# A Two-Helix Minibinder on the Molybdenum Cofactor Carrier: A Case Study in Interface Edits

The target was a bacterial molybdenum cofactor carrier, a protein that binds the molybdenum cofactor; the sequence shown may be one domain of it.

Target sequence: MKIISGGQTGADRAALDAARELELPHGGWLPRGRKTENGPLPRSYPLEELDSSEYRPRTEKNILASDGTLIVSFGPLRGGSALTESLARRHDRPCLHINLEETTDNQAVASIMAWLRRNRIATLNVAGPRASGEPRIYQAVLHLLKKISWQELDQGTAVPHHRIYKSL

The binder was a minibinder of 69 residues, two helices joined by a loop.

Starting design: QLSPAQRADEEAREAYRRYRREQGVDEDEEGDIEGQSPATRARIARLQQRVIQAYLRVAQERQQQQQQQ

Structure prediction before any mutation:
């Protein structure tokens, strides 16, 4: 399992920090200049820059570079998180929204694990609000991802290799 | 009945949202604080920290309750 995000504050950063603590492969794409709302992302994060300094092309790139997108929020999707969901649907990519105002942590973990297995996700894009829009989101996403039994997914989701059509 | 931590969490979130609205930054995620004065940015940062700390206390209470079950 590889975790990617856009490298923004909030949900994006929590996903990268969770992957670091869990020793999972991680990365993603971010805007030119390593832009975030609170300054450039430290170079210690293994994310690649796009030529564009705009957030939307980065969001779309990460959706297309993943097998599915997990969006976490407190409440209905708004702004950039709503755009992420819209782009995933337009590109016919799996998308799961976890609204933490409507679900417990245990229910969220179960839903995410079932969704990851059903869609055979090996590269997961994680999205949600930035810290300024939702100050709770960093800690919530960090906690949520650390509750997932990633080892069980690797052992229980060892599916036959997909027919090699892009192995080259 | 809200616990003291739950009440503090609701109060901190309400204070943060109200102050952002008063300063004209109460939009979606794209309506951030980039155009605000240093004093306003500092006040927003302090309110953000209060929200974060209140949330952590609520999360800790939930974890303790789950461990007792």
């Amino acid at each position: 399992m590889k975790i990617i995000s856009g490298g923004q504050t909030g949900a994006d950063r929590a996903a990268l920090d969770a992957a670091r603590e869990l020793e999972l492969p991680h990365g993603g794409w971010l805007p030119r200049g390593r832009k975030t709302e609170n300054g450039p992302l430290p170079r210690s994060y293994p994310l690649e820059e796009l030529d564009s300094s705009e957030y939307r092309p980065r969001t779309e790139k990460n959706i297309l570079a993943s097998d599915g997108t997990l969006i976490v929020s407190f409440g209905p999707l708004r702004g950039g998180s709503a755009l992420t969901e819209s782009l995933a649907r337009r590109h016919d990519r799996p998308c799961l929204h976890i609204n933490l105002e409507e679900t417990t942590d245990n229910q969220a973990v179960a839903s995410i694990m079932a969704w990851l297995r059903r869609n055979r996700i090996a590269t997961l894009n994680v999205a949600g609000p930035r810290a300024s829009g939702e100050p709770r989101i960093y800690q919530a996403v960090l906690h949520l991802l650390k509750k997932i039994s990633w080892q069980e997914l690797d052992q229980g989701t060892a599916v036959p290799h997909h027919r090699i059509y892009k192995s080259l | 009945q809200l616990s003291p931590a739950q009440r503090a969490d609701e109060e901190a979130r309400e204070a943060y949202r109200r102050y952002r609205r008063e300063q004209g930054v109460d939009e979606d995620e794209e309506g951030d604080i980039e155009g605000q004065s240093p004093a306003t940015r500092a006040r927003i940062a302090r309110l953000q920290q209060r929200v974060i700390q209140a949330y952590l206390r609520v999360a800790q209470e939930r974890q303790q309750q789950q461990q007792q079950q």

In the starting model, both helices lay against a target surface centred on Ser132, Pro135, Arg136 and Gln139. From the binder's first helix, Tyr16 and Arg20 hydrogen-bonded to the backbone of Ser132, Tyr16 also packed on Pro135, and Arg13 packed on Arg136 despite their like charges. From the second, Gln48, Val51 and Ile52 covered Pro135, Tyr55 lay over Phe74, Arg136, Gln139 and Ala140, and Leu56 met Gln139. In the loop, Asp28 packed on the target's Gly79, while Glu29 reached the backbone of Gly80 with its side chain and Arg130 with its own backbone.

All structures and all changes in binding described here were computed, not measured at the bench. Each trial edited the incumbent, the best design so far.

1. Trial 1 combined Y16M in the first helix with E30Y in the loop. The pair was predicted to be severely damaging, and the incumbent stayed. Tyr16 had hydrogen-bonded to the backbone of the target's Ser132 and packed on Pro135; Glu30 had only grazed Arg130. The variant settled into no reliable pose, so its new contacts cannot be read. Methionine cannot make tyrosine's side-chain hydrogen bond, which may have contributed, but the two edits were not separated.

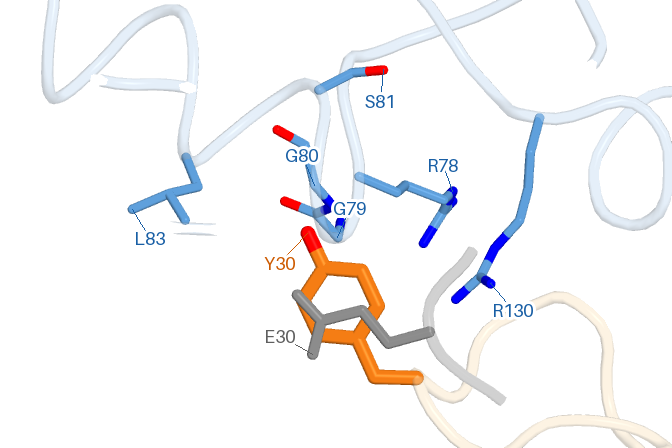
Close-up of E30Y laid onto the earlier design's pose, with the old side chain gray, the new one orange, and the target's Arg78, Gly79, Gly80, Ser81, Leu83 and Arg130 blue. Dashes in these pictures mark polar contacts in a single prediction; the description keeps to bonds found in a majority of the models.

2. Trial 2 made one edit, Q48T, in the second helix. It was predicted to be severely damaging, so the incumbent was kept. Gln48 had packed on the target's Pro135, and with threonine the modelled complex lost its definite arrangement. Threonine is the shorter side chain and probably covers less of the proline.

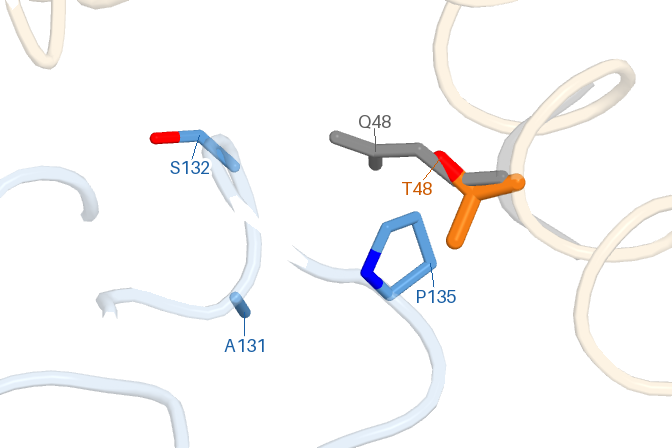
Close-up of Q48T beside the target's Ala131, Ser132 and Pro135.

3. Trial 3 paired R13K in the first helix with E34S in the loop. Together they were predicted to be highly damaging, and the incumbent stood. Arg13 had packed on the target's Arg136, while Glu34 had made slight contact with Glu37. No dependable pose emerged. Lysine keeps the positive charge but lacks arginine's broad, flat end group, so poorer packing on Arg136 is a possible cause; the serine edit could equally be to blame.

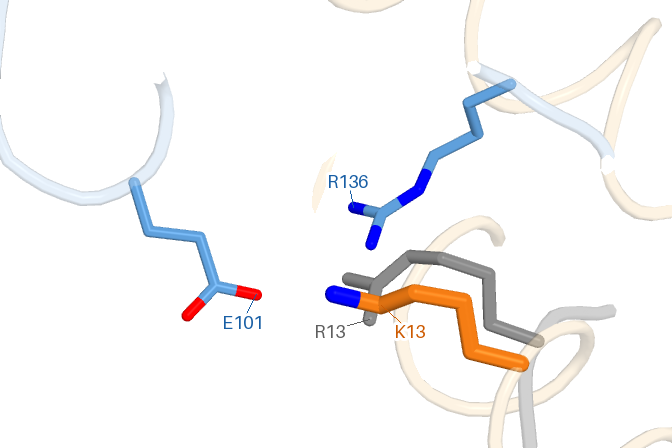
Close-up of R13K beside the target's Glu101 and Arg136.

4. Trial 4 tested D28M in the loop. The edit was predicted to be tolerated, with no real change, and the incumbent remained. Asp28 had packed on the target's Gly79, whereas Met28 held no lasting contact. That contact was probably worth little in this design.

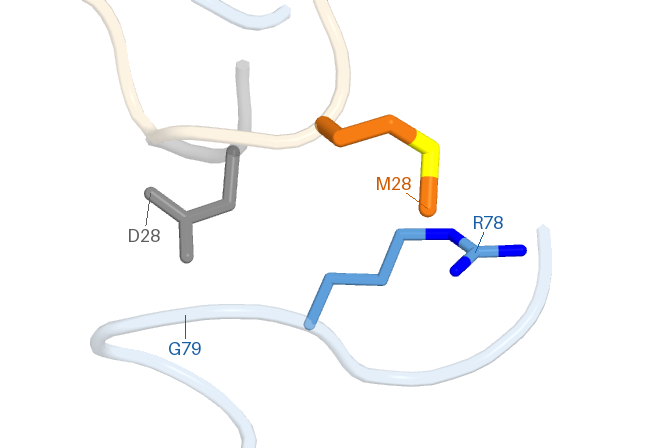
Close-up of D28M beside the target's Arg78 and Gly79.

5. Trial 5 introduced L56Y in the second helix. The predicted effect was strongly damaging, and the incumbent was retained. Leu56 had packed on the target's Gln139; with tyrosine there, the model gave no trustworthy placement of the binder. The likeliest reason is size, since tyrosine is much bulkier than leucine.

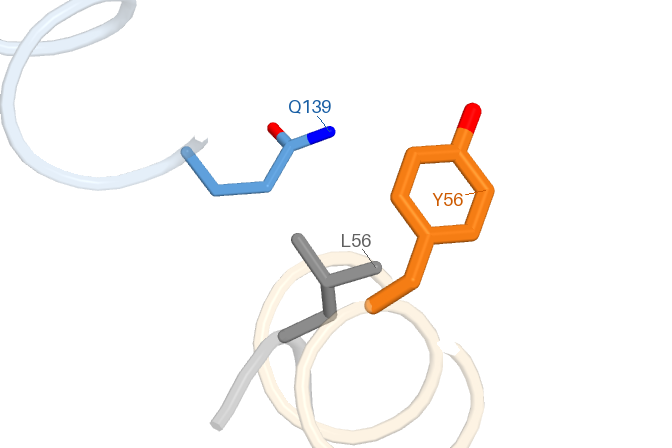
Close-up of L56Y beside the target's Gln139.

6. Trial 6 joined three edits: E34D in the loop, and Y55F and L56A in the second helix. The set was predicted to be severely damaging, leaving the incumbent in place. Tyr55 had covered the target's Phe74, Arg136, Gln139 and Ala140, Leu56 had packed on Gln139, and Glu34 had brushed Glu37. The pose became unreliable. Alanine's small side chain may have left Gln139 poorly covered, but this trial cannot divide the blame.

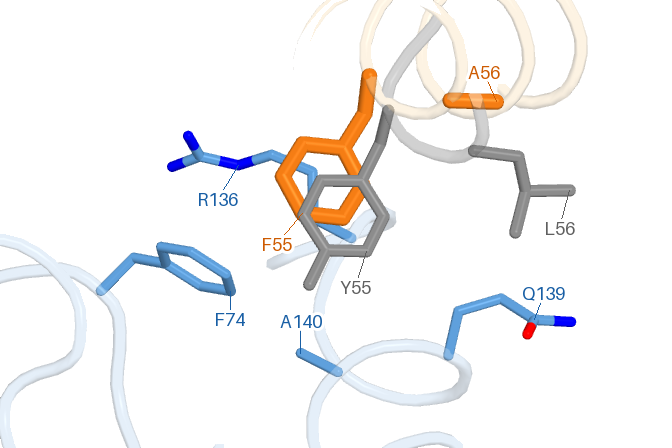
Close-up of Y55F and L56A beside the target's Phe74, Arg136, Gln139 and Ala140.

7. Trial 7 made the single edit A59L in the second helix. It was predicted to be advantageous, and the variant became the incumbent. Ala59 had no steady contact with the target, while Leu59 packed on Gln139 and His143. Nearby, the binder's Arg62 also formed a salt bridge with the target's Asp105. The larger nonpolar side chain probably helped by covering surface that alanine left open.

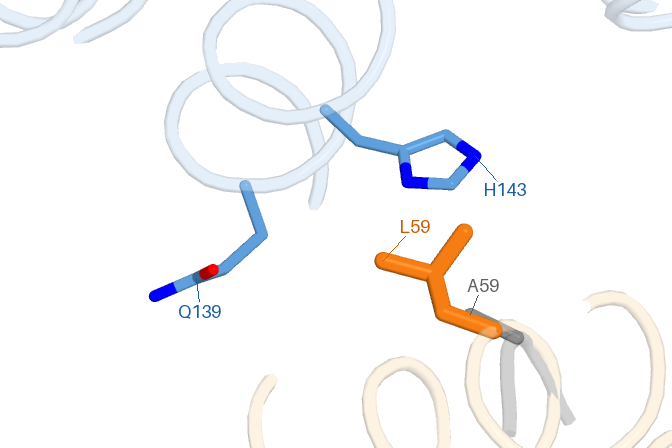
Close-up of A59L beside the target's Gln139 and His143.

8. Trial 8 combined D28Y in the loop with I52L in the second helix. The pair was predicted to be severely damaging, and the incumbent carried on. Tyr28 packed on the target's Arg78, where Asp28 had lightly touched Arg78 and Gly79. Leu52 packed on Gln139, where Ile52 had packed on Pro135. These contacts look reasonable and do not explain so large a loss.

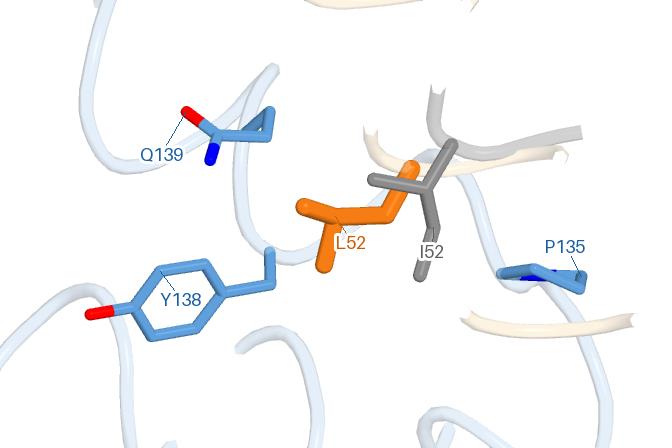
Close-up of I52L beside the target's Pro135, Tyr138 and Gln139.

9. Trial 9 made two edits in the second helix, Q48I and L59Q. Together they were predicted to be tolerated, about level with the incumbent, which was kept. Ile48 packed on the target's Ser132 and Pro135, but Gln59 only skimmed Gln139, Ala140 and His143, where Leu59 had packed. In the loop, Glu30 gained a salt bridge with the target's Arg58, Asp28 packed on Arg78 and Ile33 on Ser132. Gains at one end may have offset the weaker contact at the other.

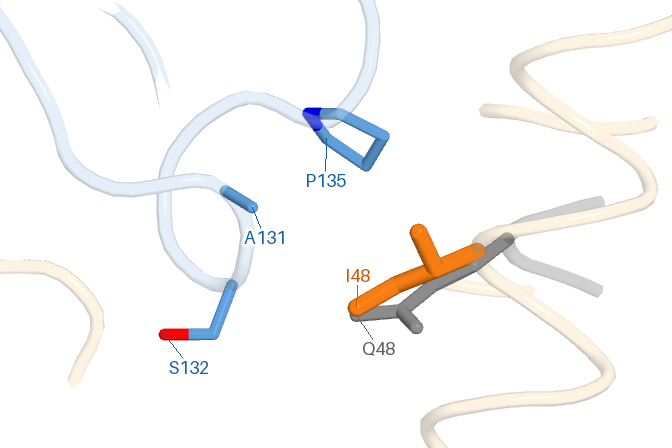
Close-up of Q48I beside the target's Ala131, Ser132 and Pro135.

10. Trial 10 reversed a charge with R62D in the second helix. The edit was predicted to be tolerated, and the incumbent was unchanged. Arg62 had formed a salt bridge with the target's Asp105; Asp62 instead placed a like charge near it. Repulsion would be expected to cost something, so the contacts do not explain the even result, though the salt bridge probably contributed little.

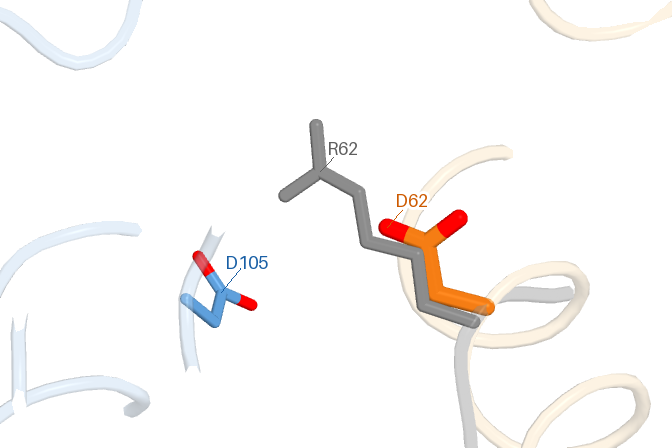
Close-up of R62D beside the target's Asp105.

11. Trial 11 paired R20K in the first helix with I52A in the second. The combination was predicted to be advantageous and became the incumbent. Lys20 kept the hydrogen bond to the backbone of the target's Ser132, while Ala52 barely met Pro135 and Gln139, where Ile52 had packed on the proline. In the loop, Ile33 now packed on Ser132 and Glu34 on Glu37, though Tyr55 lost its packing on Gln139. The new loop contacts may have outweighed the losses; neither edit can be credited alone.

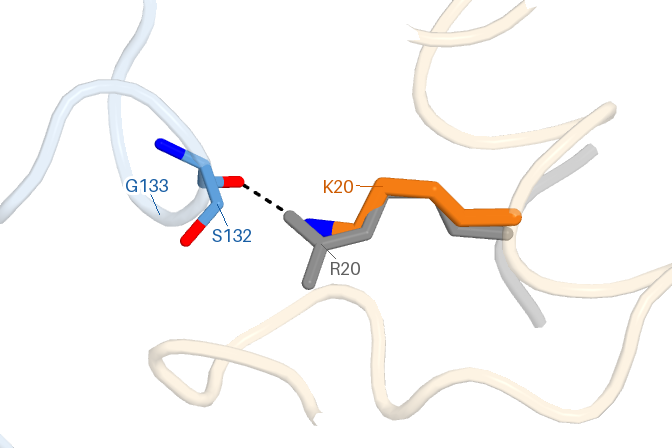
Close-up of R20K beside the target's Ser132 and Gly133.

12. Trial 12 combined G31I in the loop with Q66E near the end of the second helix. This pair was predicted to be advantageous and was carried forward as the incumbent. Glu66 formed a salt bridge with the target's Lys147 and a hydrogen bond to Asn106, both only grazed by Gln66. Ile31 lightly touched Ser132, Asp28 packed on Arg78, and Glu30 packed on Ser132 and Gly133, while Lys20 lost its hydrogen bond. Opposite charges at Lys147 offer a plausible reason, but the edits were not tested apart.

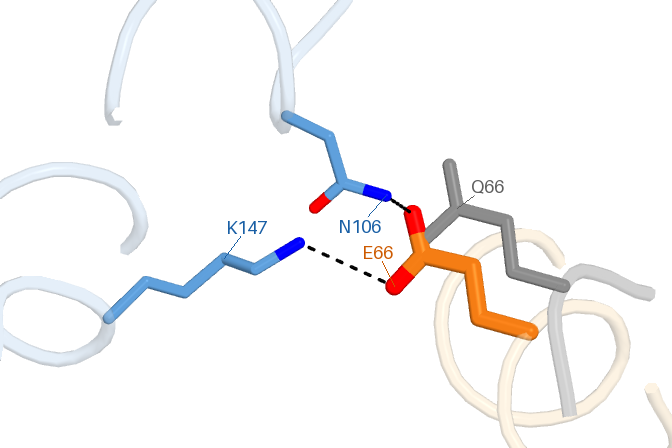
Close-up of Q66E beside the target's Asn106 and Lys147.

13. Trial 13 tested A5L in the first helix with E34I in the loop. The two were predicted to be severely damaging, so the incumbent held. Leu5, like Ala5, made no steady contact, and Ile34 only brushed the target's Glu37. The larger shift was elsewhere: Arg13 lost its packing on Arg136 and Tyr16 its hydrogen bond to the backbone of Ser132, while the binder's Tyr19 took up contacts with Ser132 and Pro135. Loss of the usual first-helix contacts may account for the result, whichever edit caused it.

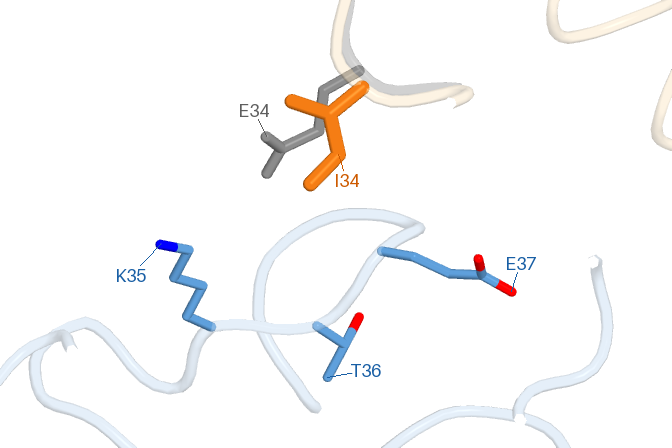
Close-up of E34I beside the target's Lys35, Thr36 and Glu37.

14. Trial 14 joined D9Y in the first helix to I31M in the loop. The pair was predicted to be highly damaging, and the incumbent was retained. Tyr9 hydrogen-bonded to the target's Arg136 and packed on it, where Asp9 had barely made contact; Met31 touched Ser132 as lightly as Ile31 had. Yet Arg13 lost its packing on Arg136, Tyr16 its hydrogen bond to the backbone of Ser132, and Glu30 its packing on Arg130. Gln48 and Tyr55 gained contacts with Ser132 and Gln139. The new tyrosine contacts probably did not make up for those losses.

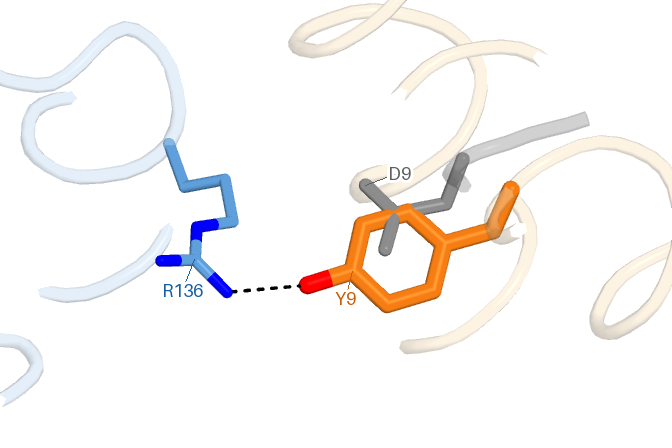
Close-up of D9Y beside the target's Arg136.

15. Trial 15 made three loop edits, E27P, E34I and G35N. The set was predicted to be advantageous and became the incumbent. Pro27 and Asn35 made no steady contact, as before, while Ile34 lightly touched the target's Glu37, Asn38 and Gly39. Lys20 regained its hydrogen bond to the backbone of Ser132, though Glu30 gave up its packing on Ser132 and Gly133. Removing a negative charge near Glu37 may have helped, but no single edit can be credited.

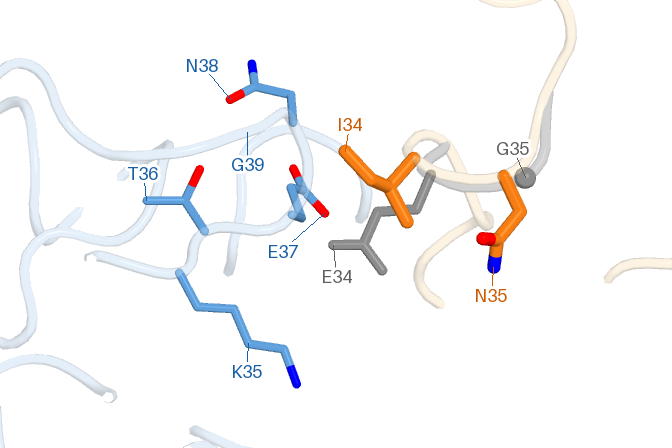
Close-up of E34I and G35N beside the target's Lys35, Thr36, Glu37, Asn38 and Gly39.

16. Trial 16 isolated Y55F in the second helix. It was predicted to be tolerated, on a par with the incumbent, which stayed. Phe55 packed on the same target residues as Tyr55: Phe74, Arg136 and Ala140. The aromatic ring appears to do the work here, with the hydroxyl adding little.

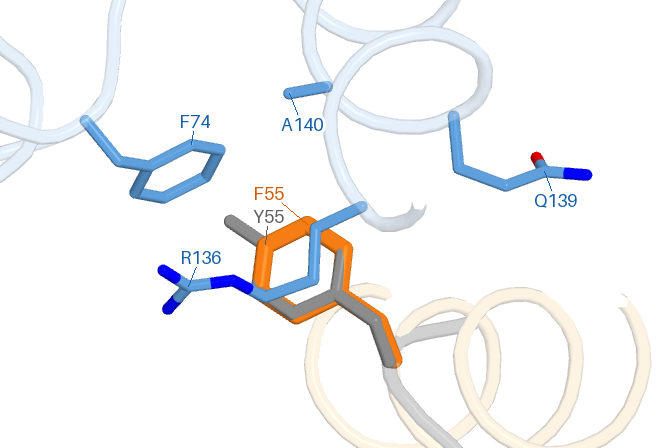
Close-up of Y55F beside the target's Phe74, Arg136, Gln139 and Ala140.

17. Trial 17 combined Y16V in the first helix, I34L in the loop and Y55A in the second helix. The set was predicted to be severely damaging, and the incumbent was kept. Tyr16 had hydrogen-bonded to the backbone of the target's Ser132 and packed on Ser132 and Pro135, Tyr55 had covered Phe74, Arg136 and Ala140, and Ile34 had made light contact. No reliable pose remained. Losing two aromatic side chains at once is a likely cause, but their shares are unknown.

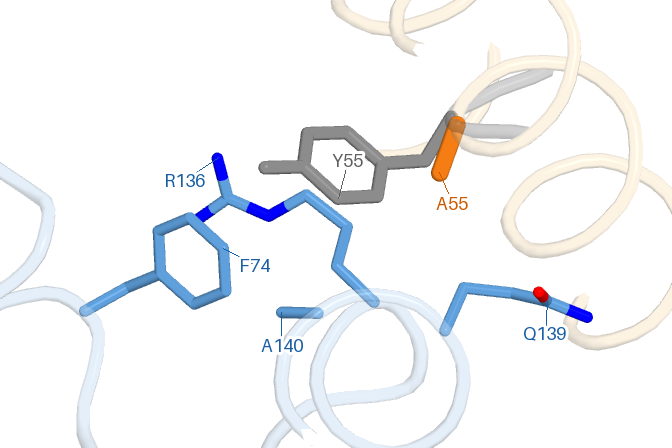
Close-up of Y55A laid onto the earlier design's pose, beside the target's Phe74, Arg136, Gln139 and Ala140.

The best design overall was therefore the one from trial 15, predicted to be far better than the start. It carried R20K, E27P, G31I, E34I, G35N, I52A, A59L and Q66E.

Final design: QLSPAQRADEEAREAYRRYKREQGVDPDEEIDIINQSPATRARIARLQQRVAQAYLRVLQERQQQEQQQ

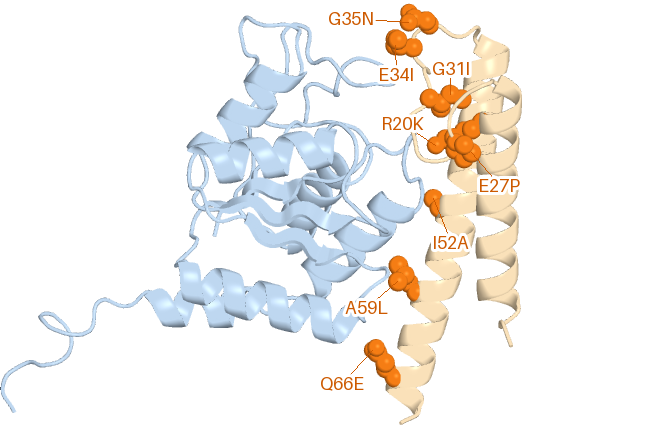
The whole final complex, with the target pale blue, the binder pale orange, and the side chains that differ from the start as orange spheres.

What does this target want from a binder? The predictions favor a first helix that keeps Tyr16 on Ser132 and Pro135: every trial that replaced it or lost its hydrogen bond was damaging, though always alongside other changes. Arg13 on Arg136 follows a similar pattern, with the same doubt. Position 20 needs a long, positively charged side chain at most, and lysine served.

On the second helix, position 48 needs enough reach to cover Pro135; threonine failed alone, while isoleucine was tolerated with L59Q. Position 55 favors an aromatic ring against Phe74, Arg136 and Ala140, with or without the hydroxyl. Position 56 favors leucine against Gln139: tyrosine was damaging alone, and alanine appeared in a damaging set. Leucine at 59 is the clearest single gain. At 66, an acidic side chain suits Lys147, though its benefit was not isolated. Position 62 is permissive.

In the loop, acidic Asp28 and Glu30 end in salt bridges with the target's Arg78 and Arg130. That chemistry fits, but Asp28 was dispensable in the starting design. Isoleucine at 34 succeeded in one combination and failed in another, so its value depends on its companions or remains unproven.

The predictions advise against shortening Gln48, enlarging Leu56, or giving up Tyr16 and the ring at 55 together. They also urge caution with A5L and D9Y, whose trials disturbed the first helix's contacts: a new contact is worth little if it unsettles the established ones.